# A nanobody interface on a DsrE family protein

## The target and its site

The target was a DsrE family protein from the PVC group of bacteria, or possibly one domain of that protein.

Target sequence: MKVAIIVISDPQSGGDEAEGRAINALVLAHECKEGGDEVALIFKGAGTRWPERLSRLDHRASALYNSVRDTVRGASRTCAKNFGAAESAVAAGVPLIADTPLAGTEGVLGLRPYLADDWKLVVF

Starting nanobody: QVQLQESGGGLVQPGGSLRLSCAASGDVSSILFMGWYRQSPGKQRELVATITKRGYTDHVYSVKGRFTISRENAKNAWYLQMNSLKPEDTGVYYCHANHKNYGQSWGQGTQVTVSS

Residues are numbered sequentially along each chain, without an antibody numbering scheme. All structures and outcomes described here were computed, and none was tested experimentally.

The site combined helical residues of the target, including Tyr65, Asn66, Arg69 and Asp70, with loops carrying Val72, Arg73 and the stretch from Gly93 to Pro101. The nanobody met it with its three complementarity-determining regions (CDRs) and part of its framework. In each round a script made changes to the running best, initially the starting design.

## CDR1 and the neighbouring loops

In round 1, Leu32 to Phe in CDR1 and Tyr56 to Phe in CDR2 left the binder's predicted hold on the target far looser. Leu32 had rested against target Arg69, while Tyr56 lay on target Arg73 and hydrogen-bonded to target Tyr114. The variant could not be placed reliably, so the added bulk at 32 and the missing hydroxyl at 56 both remained possible causes.

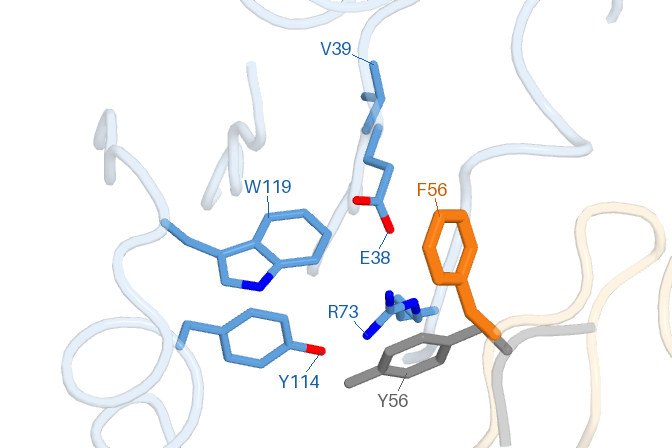
Tyr56 to Phe near target Arg73, Tyr114 and Trp119, with the old side chain gray, the new one orange and target residues blue. The close-ups each come from a single predicted structure, whose polar contacts are dashed; the text goes by what most predictions agree on, which may be fewer bonds.

Round 2 combined Phe33 to Thr in CDR1 with Tyr56 to Gln, and predicted affinity fell sharply against the running best. Phe33 had covered target Val72 and Pro95. No dependable binding arrangement emerged, perhaps because two aromatic surfaces were removed at once.

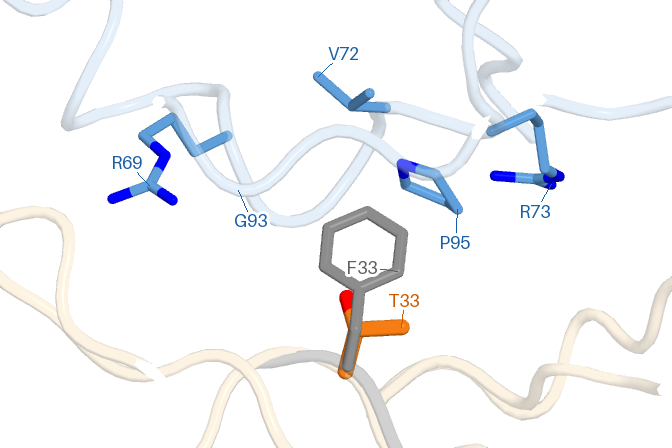
Phe33 to Thr, overlaid on the earlier pose, near target Val72, Arg73 and Pro95.

For round 3, Leu32 to Phe with Asn101 to Asp in CDR3, the model indicated severely impaired binding. Asn101 had only grazed target Arg69, and the variant's position was uncertain. Phe32 had now appeared in two large losses, suggesting that a rigid ring fitted poorly where leucine met that arginine.

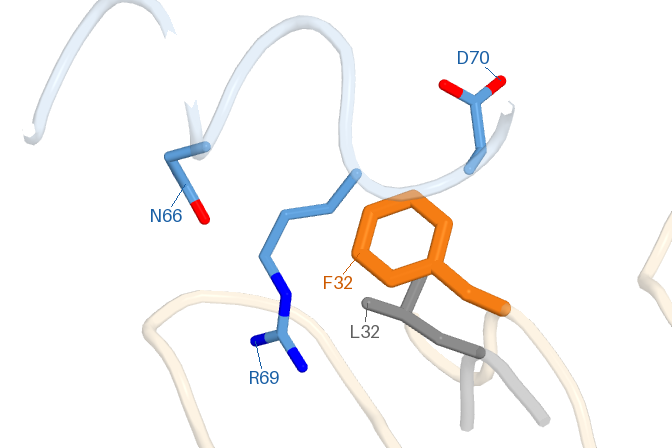
Leu32 to Phe beside target Asn66, Arg69 and Asp70.

In round 4, our calculations indicated that Phe33 to Gln with Tyr56 to Phe favored complex formation. Gln33 gave up the contact with target Val72, but kept target Pro95 and added a hydrogen bond to the backbone of target Arg73. Phe56 lost the bond to target Tyr114 and lay against target Arg73 and Trp119. Elsewhere, binder Leu47 reached target Ile97, while binder Arg54 lost its salt bridge to target Asp70 and binder Lys100 its backbone bond to target Arg69.

Glutamine may have suited this spot because it could both cover the proline and reach an exposed backbone group, although neither change was tested alone. The hydroxyl at 56 appeared dispensable here, adding to the suspicion of Phe32. Both changes were carried forward as the new running best.

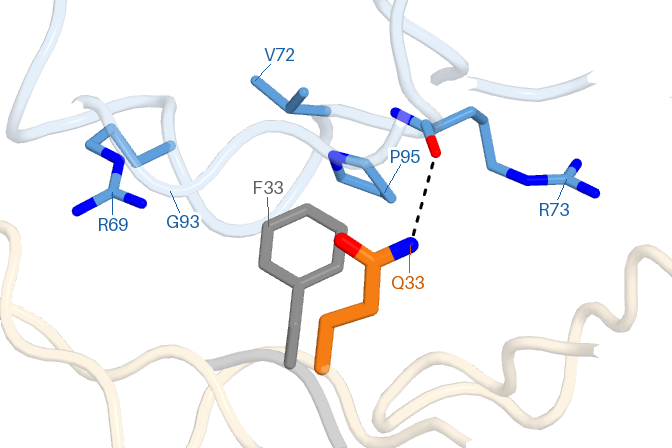
Phe33 to Gln among target Val72, Arg73 and Pro95.

## CDR2 and CDR3 at the target's charged residues

The round 5 binder, with Asp58 to Thr in CDR2 and Asn101 to Thr, was expected to bind less avidly than the running best. Asp58 had leaned on target Ile97, close to the like charge of target Asp99. Thr58 removed that charge but scarcely reached either residue, and Thr101 made no stable contact. Framework Leu47 also lost target Ile97, and Lys64 lost its salt bridge to target Asp99. These losses may have outweighed any relief of repulsion.

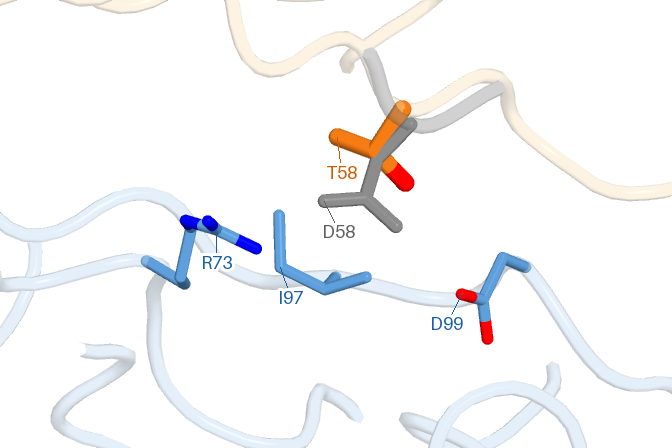
Asp58 to Thr near target Arg73, Ile97 and Asp99.

In round 6, Thr50 to Ser in CDR2 and Asp58 to Arg greatly loosened the modelled hold. Serine lacked the methyl group with which Thr50 may have met target Pro95. Arginine could in principle have paired with target Asp99, but would also have stood near target Arg73. No credible pose was available to assess either effect.

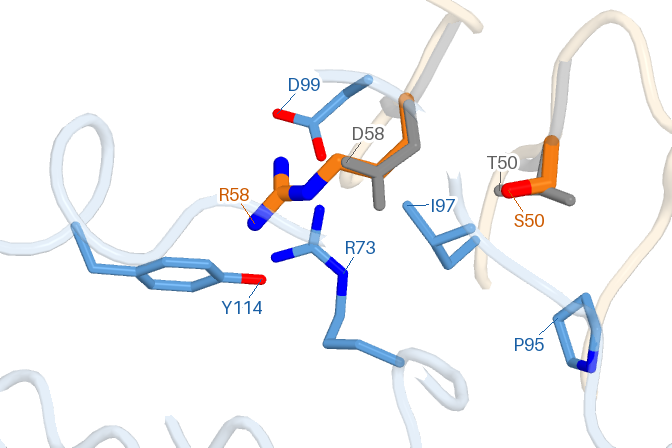
Asp58 to Arg and Thr50 to Ser, overlaid on the earlier pose, near target Arg73, Pro95, Ile97 and Asp99.

With Asp58 to Asn and, in CDR3, Asn98 to Trp, round 7 showed much diminished predicted affinity. Asn98 had sat against target Gly93 and hydrogen-bonded to its backbone. The variant found no settled placement; tryptophan was plausibly too large for so close an approach, though the neutralized position 58 could also have contributed.

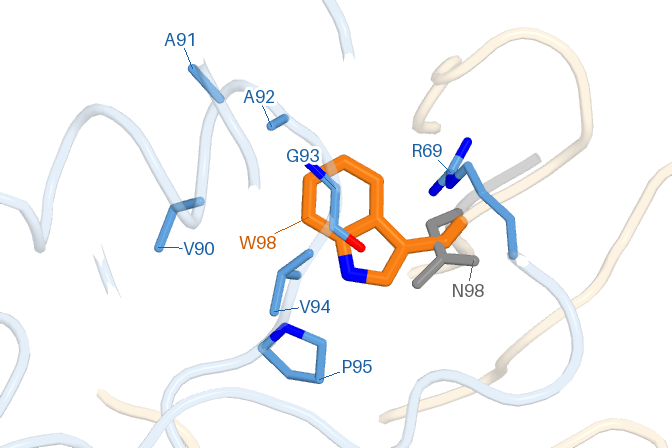
Asn98 to Trp, overlaid on the earlier pose, beside target Ala92, Gly93 and Pro95.

Round 8 made two CDR3 changes, Lys100 to Arg and Asn101 to Asp, for which the model indicated improved binding. Lys100 had by then only brushed target Arg69, whereas Arg100 hydrogen-bonded to it through its backbone. Asp101 remained at the fringe of the same arginine. Binder Arg54 regained its salt bridge to target Asp70 and binder Tyr102 touched target Ala92, though some packing by binder Leu47, Lys64 and Gln104 was lost.

The pair may have settled the loop, with the aspartate complementing the nearby positive charge, but their contributions could not be separated. Both were kept in the new running best. Asp101 was thus tolerated here, again pointing to Phe32 in round 3.

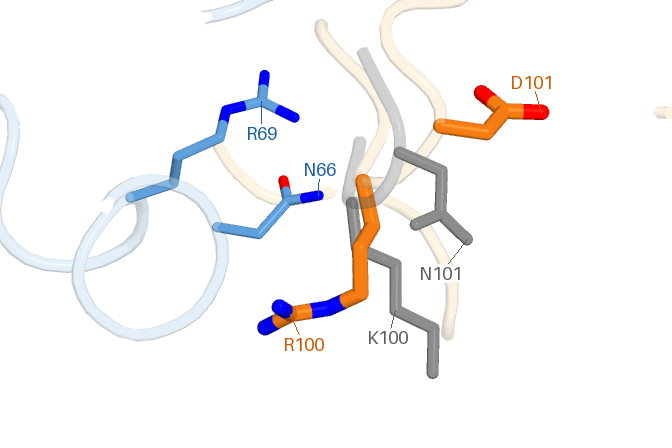
Lys100 to Arg and Asn101 to Asp beside target Asn66 and Arg69.

In round 9, Asp58 to Ser with Tyr102 to Trp in CDR3 was calculated to disfavor complex formation strongly. Tyr102 had nestled among target Ser55, Tyr65, Arg69 and Ala92, hydrogen-bonding to target Asn66. The variant's placement was unresolved. An indole may not have fitted that niche, and serine offered less surface to target Ile97.

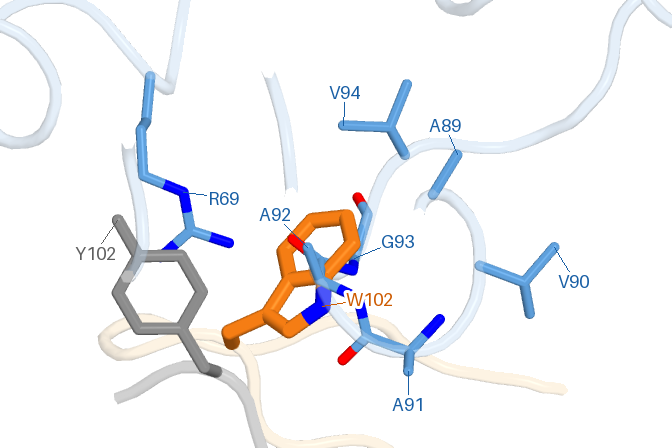
Tyr102 to Trp, overlaid on the earlier pose, near target Arg69, Ala92 and Gly93.

Carrying Phe56 to Tyr and Arg100 to Leu, the round 10 binder was predicted to bind far less avidly, and had no trustworthy pose. Phe56 had been lying against target Arg73 and Tyr114. Since tyrosine had been accommodated in the starting design, Leu100 was the likelier cause, perhaps by disturbing the backbone bond to target Arg69.

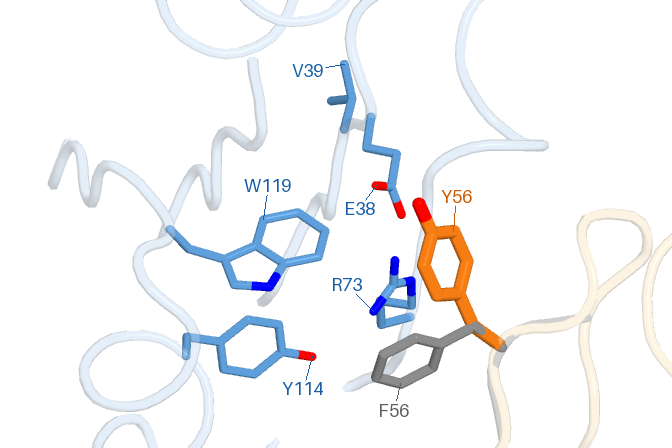
Phe56 to Tyr, overlaid on the earlier pose, near target Arg73, Tyr114 and Trp119.

## The helical face and adjoining loops

In round 11, Asn98 to Gln and Tyr102 to Gly left the computed hold much looser. Gln98 still touched target Gly93 but lost the hydrogen bond, and Gly102 kept only glancing contacts where the ring had been. The binder shifted, separating its Gln33 from target Pro95, its Arg54 from target Asp70 and its Tyr61 from target Asp99. This suggested that the original CDR3 pair helped position the whole nanobody.

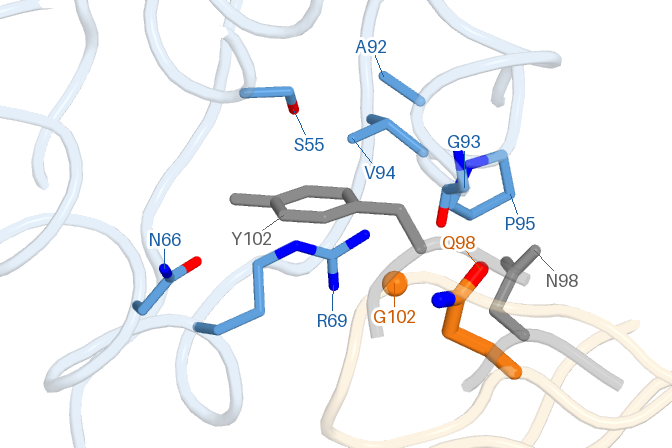
Tyr102 to Gly and Asn98 to Gln near target Ser55, Asn66, Arg69 and Gly93.

Round 12, Thr52 to Leu in CDR2 with Arg100 to Met, lowered predicted affinity relative to the running best. Thr52 had hardly touched the target, whereas Leu52 pressed against target Thr71 and Val72. Met100 kept the backbone bond to target Arg69 and added contact with target Asn66. However, binder Phe56 lost target Arg73 and binder Val60 lost target Ala98, so the new packing may have come at the expense of more useful contacts.

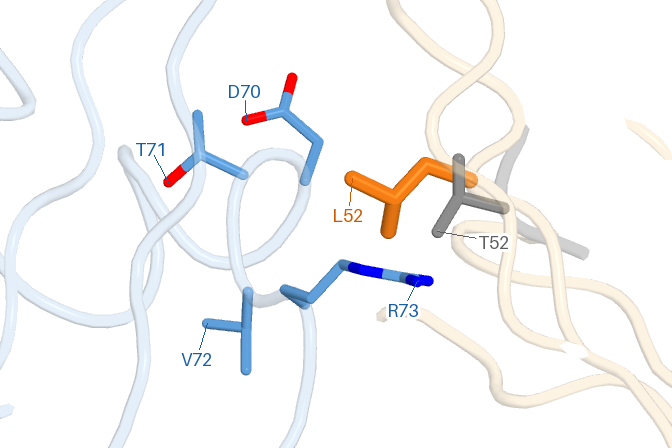
Thr52 to Leu beside target Thr71, Val72 and Arg73.

For round 13, Asn98 to Leu and Gln104 to Val in CDR3, the model returned heavily impaired binding. The two amides had hydrogen-bonded to the target backbone at Gly93 and Val90, respectively. No firm pose resulted, consistent with the inability of hydrocarbon side chains to make those bonds.

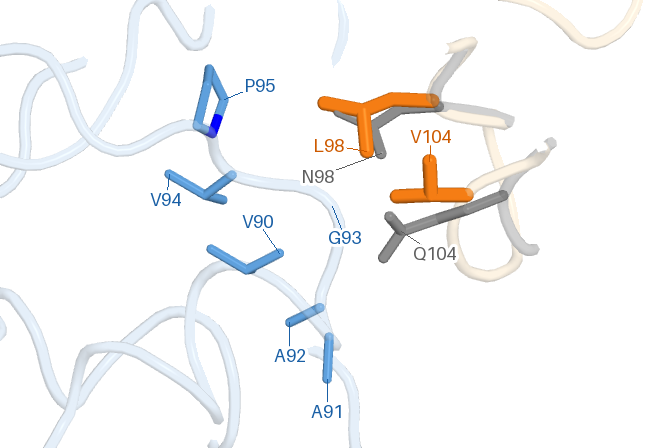
Asn98 to Leu and Gln104 to Val, overlaid on the earlier pose, along target Val90 to Pro95.

In round 14, the calculations indicated that Leu32 to Pro with Thr50 to Ile strongly disfavored the complex. The original residues had contacted target Arg69 and Pro95, respectively, and the variant could not be docked with confidence. Proline might have distorted CDR1, or isoleucine might have crowded the target proline.

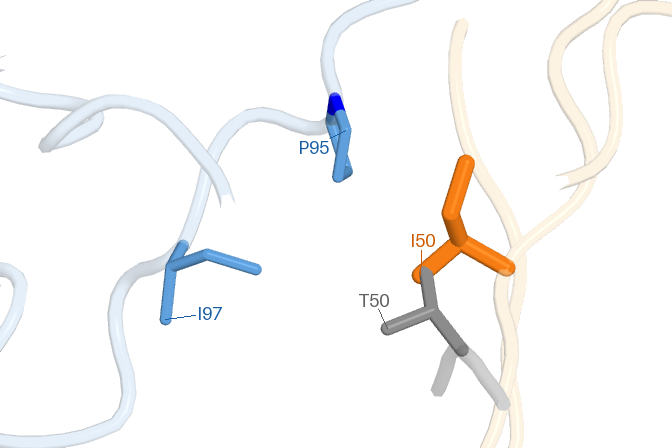
Thr50 to Ile near target Pro95 and Ile97.

With Arg100 to His and Gln104 to Lys, the round 15 binder was expected to bind much less avidly. Its orientation was uncertain, leaving in doubt the bonds these positions had made to target Arg69 and Val90. Lysine could donate a hydrogen bond, so the reach or neutrality of glutamine may have mattered, unless histidine was responsible.

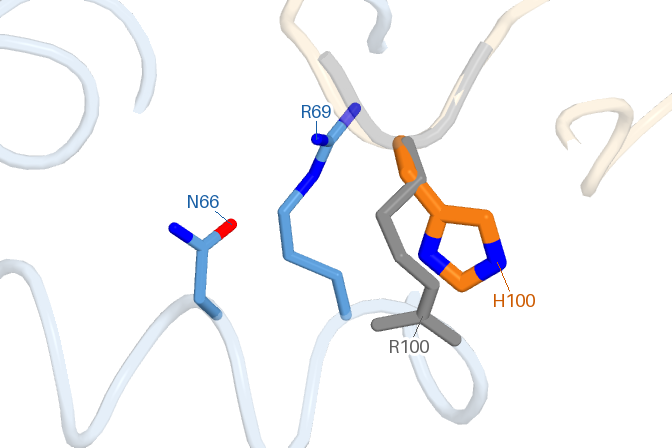
Arg100 to His, overlaid on the earlier pose, near target Asn66 and Arg69.

In round 16, His99 to Leu in CDR3 and Tyr102 to Val loosened the predicted hold. Leu99 lost the backbone bond to target Arg69. Val102 still met target Ser55 and Ala92, but no longer Tyr65, Asn66 or Arg69, and the salt bridge from binder Arg54 to target Asp70 disappeared. Valine seemed to fill only part of the tyrosine's niche.

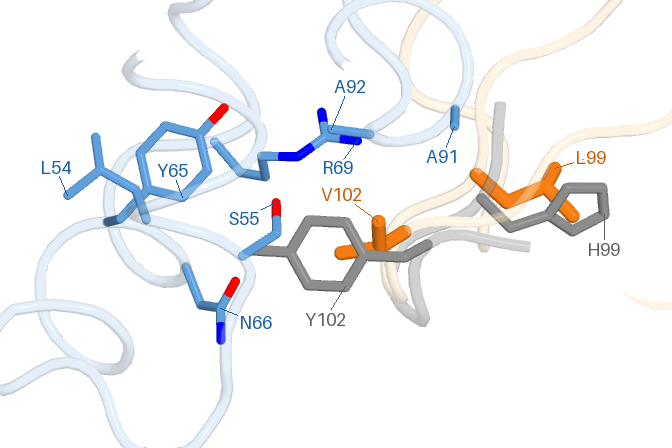
Tyr102 to Val and His99 to Leu near target Ser55, Tyr65, Asn66, Arg69 and Ala92.

Round 17 paired Phe56 to Val with Asp101 to Gln, and computed affinity dropped steeply, with no reliable pose. Valine could not offer the flat face that Phe56 had presented to target Arg73 and Tyr114. This seemed the likelier cause, since Asp101 had made little contact, though its charge may have counted.

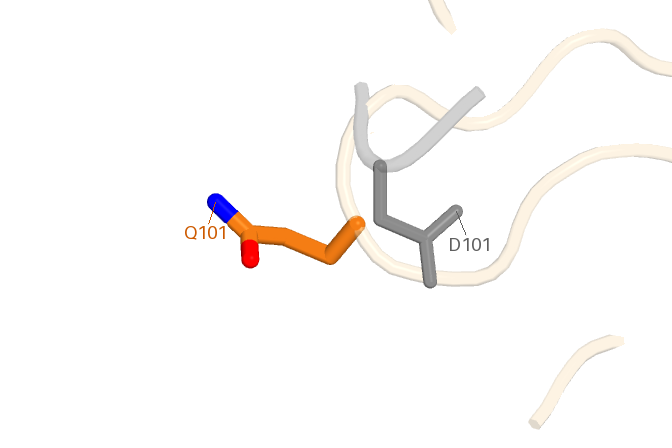
Asp101 to Gln, overlaid on the earlier pose, with no target residue close enough to be drawn.

For round 18, Asp58 to Glu and His59 to Pro in CDR2, modelled binding was greatly impaired and the pose ill-defined. Glutamate lengthened the acidic side chain near target Asp99. His59 had only skimmed target Ala98 and Asp99, but proline could have distorted the binder strand leading to Tyr61, which shared a backbone hydrogen bond with target Ala98.

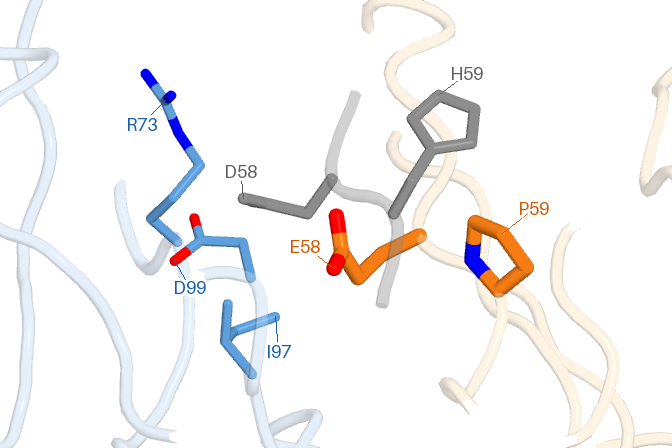
Asp58 to Glu and His59 to Pro near target Arg73, Ile97 and Asp99.

In round 19, Asp58 to Ala with Tyr102 to Phe was calculated to disfavor complex formation markedly. Phenylalanine kept the ring but lacked the hydroxyl that probably bonded to target Asn66, while alanine offered less to target Ile97. With no convincing placement, the loss could not be assigned to either.

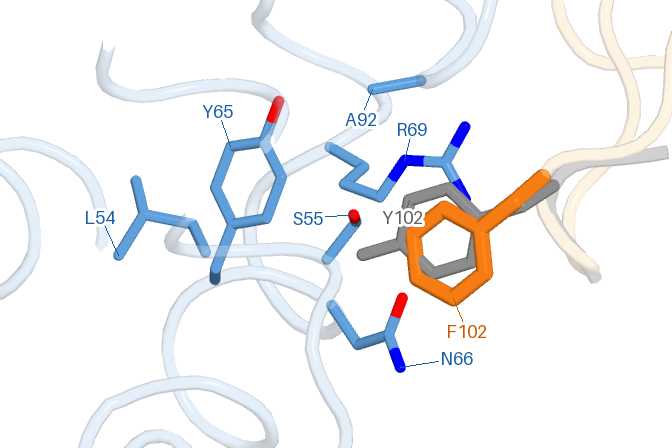
Tyr102 to Phe, overlaid on the earlier pose, among target Ser55, Tyr65, Asn66, Arg69 and Ala92.

## The interface as a whole

The best design was that of round 8, which carried Phe33 to Gln, Tyr56 to Phe, Lys100 to Arg and Asn101 to Asp. Its interface was modelled with confidence, and its predicted binding was far better than that of the starting nanobody.

Final sequence: QVQLQESGGGLVQPGGSLRLSCAASGDVSSILQMGWYRQSPGKQRELVATITKRGFTDHVYSVKGRFTISRENAKNAWYLQMNSLKPEDTGVYYCHANHRDYGQSWGQGTQVTVSS

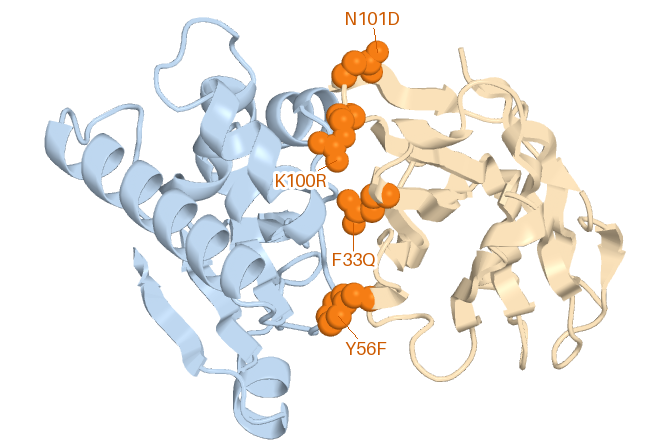
The final complex, with the target pale blue, the binder pale orange and side chains differing from the start as orange spheres.

Because changes always came in pairs, preferences at single positions remained inferences. In CDR3, the predictions favored Tyr102, with both ring and hydroxyl, against the target's helices, and the amides Asn98 and Gln104 at the backbone of target Gly93 and Val90. His99 and Arg100 held target Arg69 through backbone bonds, with Asp101 alongside.

In the other loops, they favored Leu32 on target Arg69, Gln33 reaching the backbone of target Arg73, a compact Thr50 on target Pro95, Arg54 opposite target Asp70, and an aromatic ring at 56, preferably Phe. Every variant replacing Asp58 fared worse, despite the neighbouring like charge, which the contacts did not fully explain. The framework, which completed the interface, was never varied: Tyr61 lay along target Ala98 to Pro101, while Glu46 and Lys64 formed salt bridges with target Arg77 and Asp99.

The predictions argued against Phe at binder position 32, proline at 32 or 59, non-aromatic residues at 56, and substitutions for Tyr102 or the two CDR3 amides. Overall, they favored closely fitted polar contacts to the target's backbone over added hydrophobic bulk.